# Fitting a helical minibinder to a YdeI/OmpD-associated protein

A protein surface that mixes oily and charged side chains poses a chemical problem. Covering nonpolar groups is favorable, but covering a charge strips away its water, a cost that has to be repaid. The site considered here, on a bacterial protein of the bacteriocin-protection, YdeI or OmpD-associated family, presented such a mixture across its helices and loops.

Target sequence: MAAAKQSTLKRAKNPMPPFVREALDGEGLMPAYEARPPYQRNDYLGWISRAKLEATRHKRLRQMLDELRGGTAYMNMAWSPGKRPQG

Starting binder, 63 residues in three helices: SLFEELKAENKEYFEKAMANASNPELFHRYKNYGIQLSEMVDLVLSEGMSVADARKELADYLQ

Co-folded model of the target and the binder:
Amino acid sequence: MAAAKQSTLKRAKNPMPPFVREALDGEGLMPAYEARPPYQRNDYLGWISRAKLEATRHKRLRQMLDELRGGTAYMNMAWSPGKRPQG
Amino acid sequence: SLFEELKAENKEYFEKAMANASNPELFHRYKNYGIQLSEMVDLVLSEGMSVADARKELADYLQ
Repeated sequence: MAAAKQSTLKRAKNPMPPFVREALDGEGLMPAYEARPPYQRNDYLGWISRAKLEATRHKRLRQMLDELRGGTAYMNMAWSPGKRPQG
Repeated sequence: SLFEELKAENKEYFEKAMANASNPELFHRYKNYGIQLSEMVDLVLSEGMSVADARKELADYLQ
């Protein structure tokens, strides 16, 4: 075992900021977030965290929440959740 | 305008990503660039950066 033997976590490299967790929990959208592919989750968190202004971070958070609620978009891309296997 | 061209390029690359959704290497390449373009858009809007400066700031994220 010579290579980087990290735990095989599915989570993104970007940790979730508390204000994002609070918003996901407060709107009941954590299950929808967790159902997204790992790349989408990581991309959302990085995108929100890289905003320098607090107002921009909240606008990006709102866009993510709206897209999770609608279920068919990812950063303005059409996304097809119907291809996902069911639990 | 240069800003409208940037927004159009952003949409174009997300569309390219979706057109290649069954090819992970192409999908992630186009998707990653689309995300960088969207960050350039936000630098222009939220920080008043010129389009040229926003592109230069994020150029190292291209593959």

All structures were computed, and each statement about binding was a prediction drawn from a modeled interface rather than a measurement. A script made each variant by applying one or more swaps to the parent, meaning the best design up to that point. Swaps always refer to binder residues.

## The binder's three helices

The first variant combined F14N in helix 1 with I35M and D42E in helix 2. The starting design could not be placed reliably on the target, so the old residues had no assignable contacts. Under these swaps, predicted affinity for the target went down. The variant had no dependable placement either, and the loss of an aromatic ring could not be separated from the other two changes.

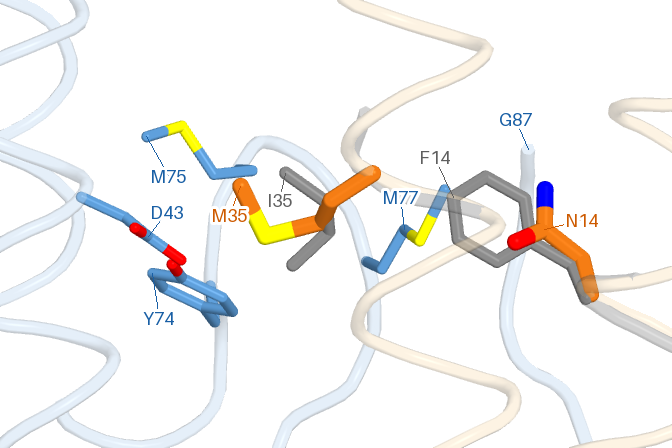
I35M and F14N in superimposed binders, with old side chains in gray, new ones in orange, and target residues, including Asp43, Tyr74, Met75 and Met77, in blue. Only one of the repeated predictions is pictured each time, with dashes for its possible hydrogen bonds; the text goes by what most predictions agree on, which may be fewer bonds.

Y61R exchanged a helix 3 tyrosine, whose contacts were unknown, for a positively charged arginine. With this swap, the modeled affinity of the binder moved downward. Its position remained uncertain, leaving no contacts to explain the result.

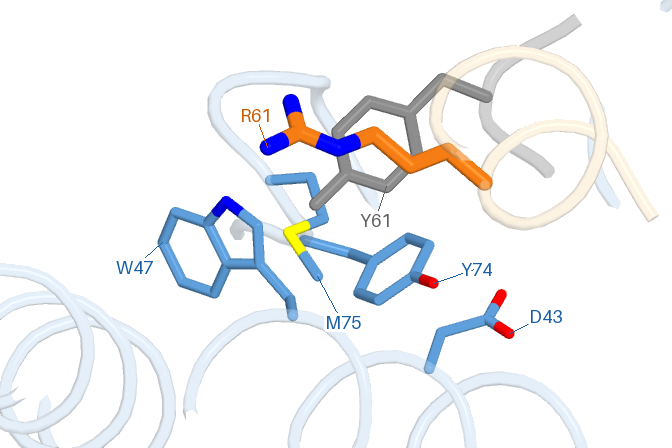
Y61R in superimposed binders, with target Asp43, Trp47, Tyr74 and Met75.

K31E reversed the charge of a helix 2 lysine with no established partner. The predicted binding outcome, relative to the parent, was a loss. Charge may have mattered here, but neither model was firm enough to show why.

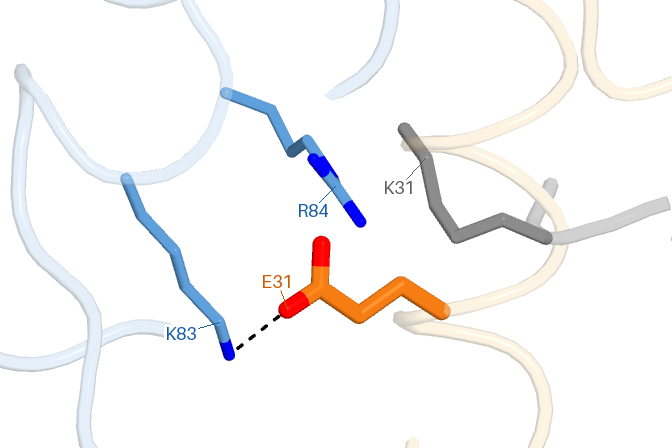
K31E in an overlay of the two binders, with target Lys83 and Arg84.

M18K, R29Y and K31L added a positive charge to helix 1 and removed two from helix 2, again at positions without known contacts. Computed affinity for the target fell. No reliable arrangement emerged, and no single swap could be blamed.

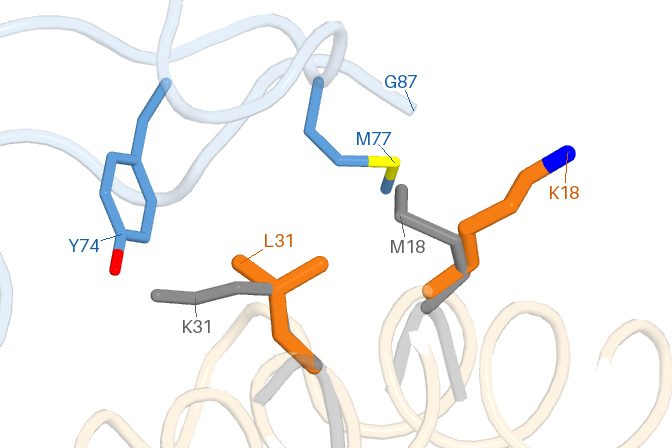
K31L and M18K in overlaid binders, with target Tyr74, Met77 and Gly87.

F27I replaced a flat aromatic ring in helix 2, its partners likewise undefined, with a smaller branched side chain. The binder's expected affinity moved downward. With neither complex well defined, the cause stayed open, and the starting design remained the parent.

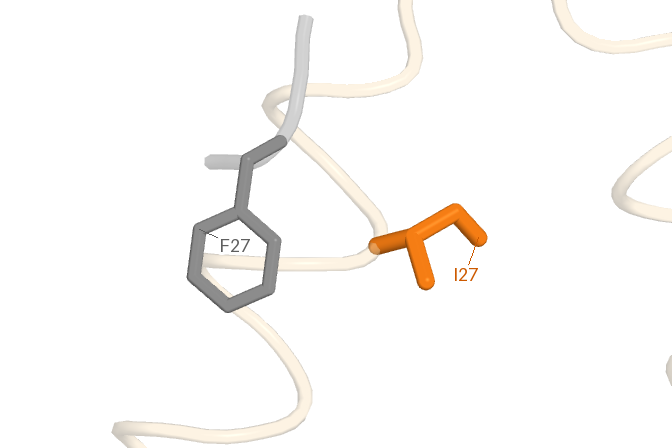
F27I in superimposed binders, with no target residue near enough to draw.

## The binder's loop and helix 2

A21E put an acid in the loop between helices 1 and 2, where alanine had no assignable contacts. Measured only against the parent's model, the predicted outcome was a gain. The binder now took a definite position, with its Glu21 grazing target Lys83, Arg84 and Pro85. Attraction to this basic stretch may have helped, although the contact was light and no salt bridge appeared. A21E was carried forward.

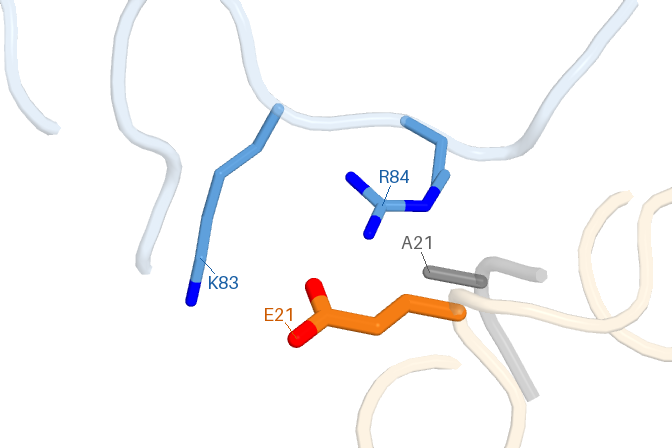
A21E, with target Lys83 and Arg84.

Q36K placed a positive charge on helix 2, replacing a glutamine that made no persistent contact with the target. Under this swap, predicted affinity went down sharply, and the binder lost its defined placement. Direct contacts did not explain this, though repulsion from the target's many basic residues was one possibility.

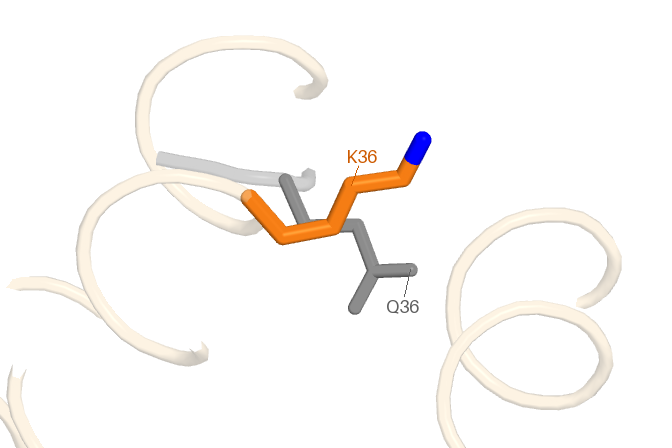
Q36K, with no target residue within drawing distance.

E21W, P24G and I35Y came together. In the parent, binder Glu21 brushed target Lys83, Arg84 and Pro85, binder Pro24 rested on target Pro85 and Gln86, and binder Ile35 lay against target Asp43 and Met75. The modeled affinity of this binder moved far downward, and no trustworthy complex remained. Two bulky rings might have crowded the interface, or glycine might have loosened the start of helix 2, but these effects could not be told apart.

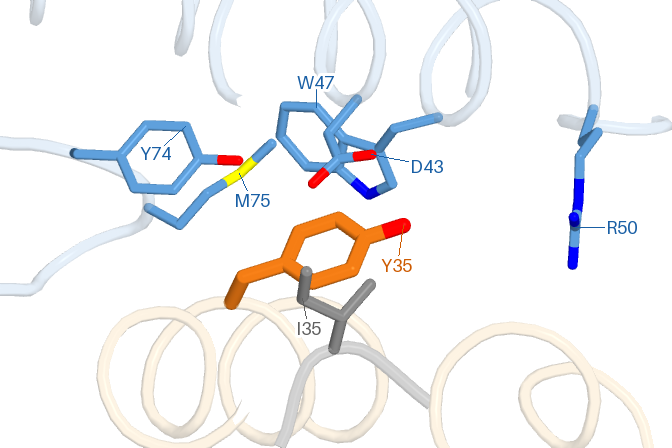
I35Y, with target Asp43, Trp47, Arg50, Tyr74 and Met75.

Y33K, L43A and D60S changed helices 2 and 3. Binder Leu43 just reached target Lys52, while binder Tyr33 and Asp60 had no lasting target contacts. The predicted binding outcome, compared with the parent, was a large gain. None of the new residues touched the target consistently, but elsewhere binder Phe14 settled against target Met75. The benefit was therefore probably indirect, perhaps a shift in how the helices sat, and could not be credited to any one swap. All three joined A21E in the new parent.

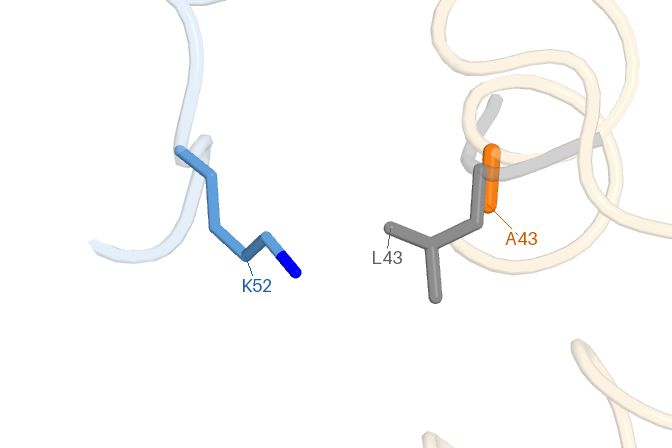
L43A, with target Lys52.

## Along the binding face, from target Tyr39 to Leu53

M18E, H28V and S46F altered three separate contacts. Binder Met18 nestled against target Met77 and Ala78, binder His28 leaned on target Tyr39, and binder Ser46 skimmed target Leu53 and Thr56. Under these swaps, computed affinity for the target dropped steeply, and the binder's position became uncertain. Putting a charge against nonpolar side chains was a plausible cost, as were removing a ring from position 28 and adding one at position 46.

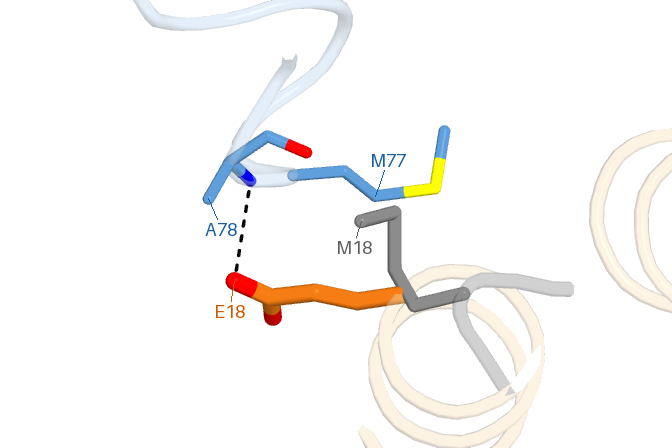
M18E, with target Met77 and Ala78.

The next variant carried E21D, S46T and E47M. In this parent, binder Glu21 lightly touched target Ala78, binder Ser46 grazed target Leu53 and Thr56, and binder Glu47 lay along target Lys52 and Leu53. The binder's predicted affinity moved a long way downward, with no dependable new contacts. Losing an acid beside a target lysine could have contributed, but the two conservative swaps could not be cleared, since even one carbon changes a side chain's reach or shape.

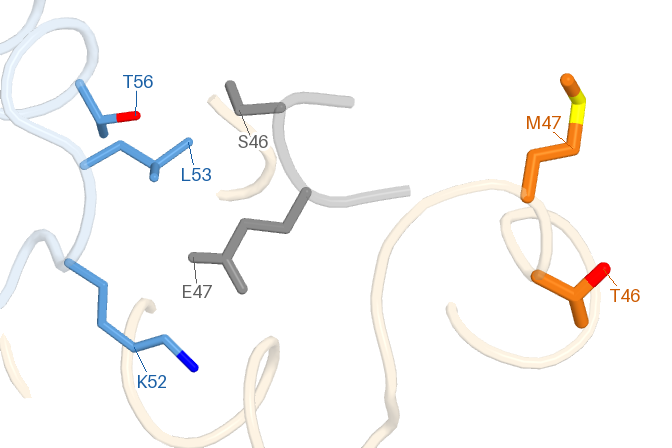
E47M and S46T overlaid on the parent, with target Lys52, Leu53 and Thr56.

K31I replaced a lysine that sat against target Tyr39, Asp43 and Tyr74 and formed a salt bridge with that aspartate. Relative to the parent, the modeled binding outcome was a large loss. The variant had no settled position. Lysine offers both a flexible hydrocarbon stem that can lie against aromatic rings and a charged tip, whereas isoleucine is short and uncharged. The site probably favored that combination, a reading consistent with the earlier losses for K31E and the variant containing K31L.

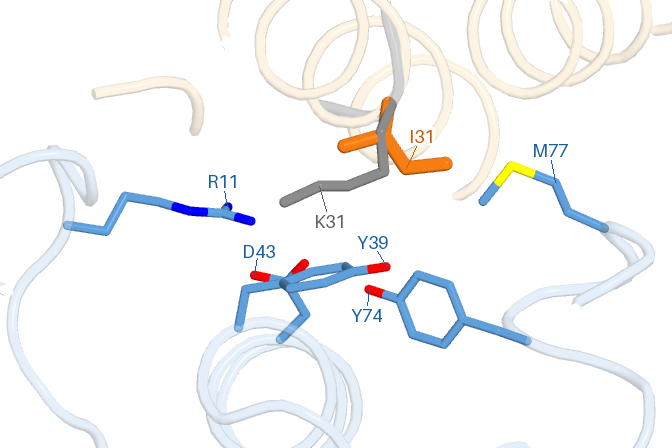
K31I overlaid on the parent, with target residues including Tyr39, Asp43, Tyr74 and Met77.

E47L substituted a nonpolar side chain for the glutamate resting on target Lys52 and Leu53. Under this swap, expected affinity went down heavily, and the complex was no longer well defined. Although leucine might seem a natural partner for another leucine, the negative charge probably mattered more near the target lysine, even without a salt bridge. The variant containing E47M fitted the same interpretation.

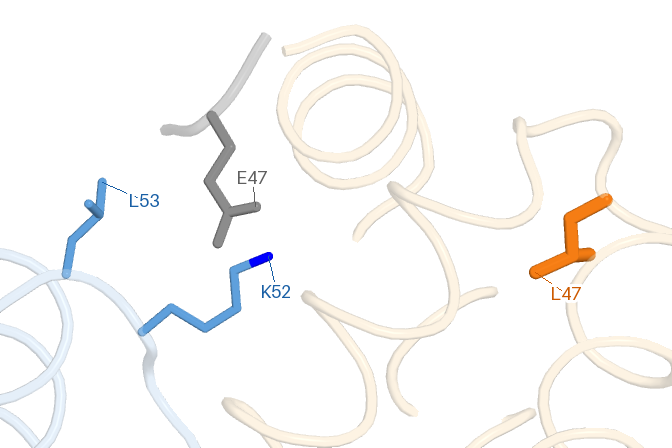
E47L overlaid on the parent, with target Lys52 and Leu53.

## Around target Asp43, Met75 and Tyr39

I35K introduced a positive charge where isoleucine pressed against target Asp43 and Met75. The computed affinity of the binder moved sharply downward. No reliable placement survived to show a pairing with the aspartate. A nearby opposite charge does not guarantee a benefit: target Asp43 already had binder Lys31 as a partner, and a second lysine probably sacrificed nonpolar packing while crowding like charges together.

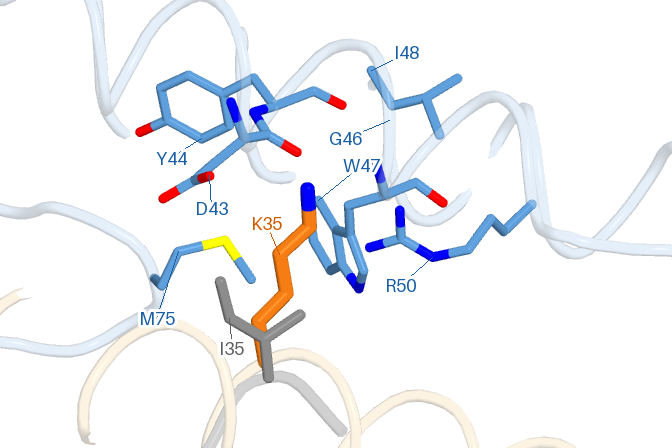
I35K overlaid on the parent, with target residues including Asp43, Trp47, Arg50 and Met75.

F14D, M18L and I35N all changed residues facing the target's methionines. Binder Phe14 covered target Met75 and Met77, binder Met18 met target Met77 and Ala78, and binder Ile35 contacted target Asp43 and Met75. The predicted outcome against the parent was a large loss, and new contacts could not be assigned. Two small polar side chains likely broke up a hydrophobic cluster, while the effect of the milder M18L remained unknown.

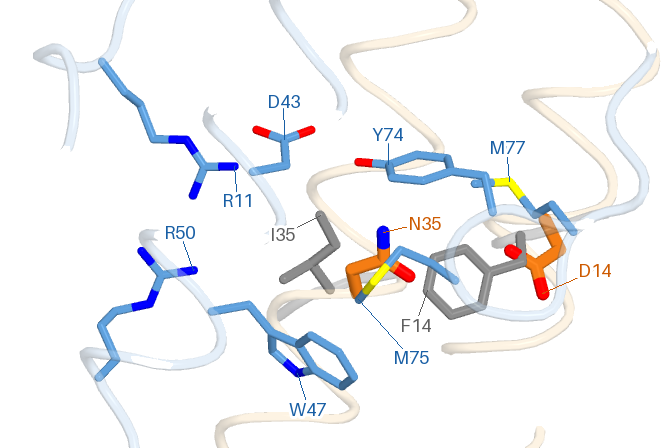
I35N and F14D overlaid on the parent, with target residues including Asp43, Trp47, Met75 and Met77.

L2E, H28F and N32D were tried together. Binder His28 lay against target Tyr39, whereas binder Leu2 and Asn32 had no regular target partners. Modeled affinity for the target fell steeply, leaving the binder without a clear position. Phenylalanine lacks histidine's polar nitrogens, and the new acids might have disturbed the binder's own fold, but the contacts did not identify a cause.

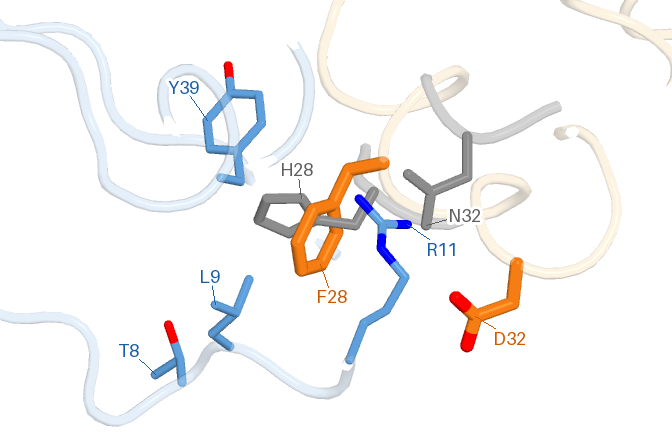
H28F and N32D, with target Thr8, Leu9, Arg11 and Tyr39.

## Opposite target Leu53 and Thr56

S46D placed a short acid where serine had only brushed target Leu53 and Thr56. Under this swap, the predicted affinity of the binder moved strongly upward. Binder Asp46 formed a hydrogen bond to target Thr56 and a salt bridge with target Lys59, and one helical turn away, binder Asp42 gained contact with target Arg60. The carboxylate probably suited this spot because it could engage both a hydroxyl and a positive charge. Neither phenylalanine nor threonine, tried here earlier alongside other swaps, could have made that salt bridge. S46D was kept.

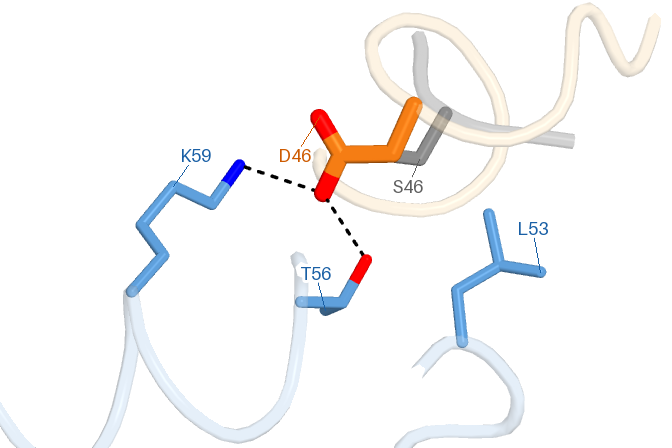
S46D, with target Leu53, Thr56 and Lys59.

## The whole interface

The best design overall carried A21E, Y33K, L43A, S46D and D60S. It was predicted to bind far better than the starting design, and its interface was modeled with confidence.

Its sequence: SLFEELKAENKEYFEKAMANESNPELFHRYKNKGIQLSEMVDAVLDEGMSVADARKELASYLQ

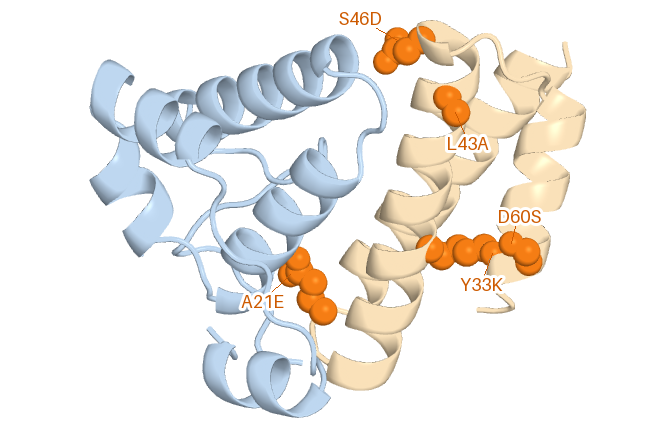
The whole complex, with the target in pale blue, the binder in pale orange, and side chains that differ from the start as orange spheres.

The predictions favored a binder that matched each region of this target in turn. Nonpolar side chains suited the methionine-bearing loop: binder Phe14 and Met18 lay on target Met77, with Met18 also reaching target Ala78, while binder Ile35 met target Met75 and Asp43. Next to these, the rings of binder Phe27 and His28 rested on target Tyr39. Binder position 31 favored lysine, which packed against target Tyr39 and Met77 and paired with target Asp43. Single swaps supported the choices at binder positions 27, 31 and 35, whereas positions 14, 18 and 28 were changed only in combination.

Farther along helix 2, the models favored acids facing the target's basic side chains. Binder Glu39, never varied, lay on target Trp47 and bridged to target Arg50. Binder Asp42 paired with target Lys59 and Arg60, binder Asp46 engaged target Thr56 and Lys59, and binder Glu47 rested on target Leu53. Outside these main contacts, the predictions also favored binder Glu21 and the group of Lys33, Ala43 and Ser60, for less certain reasons.

The clearest changes to avoid, according to the predictions, were removing the charge from binder Lys31 or Glu47 and placing lysine at binder position 35 or 36. Polar replacements facing the target's methionines also appeared unfavorable. The preferred binding face kept its hydrophobic cluster intact, offered one lysine to target Asp43, and turned a row of acids toward target Arg50, Lys59 and Arg60.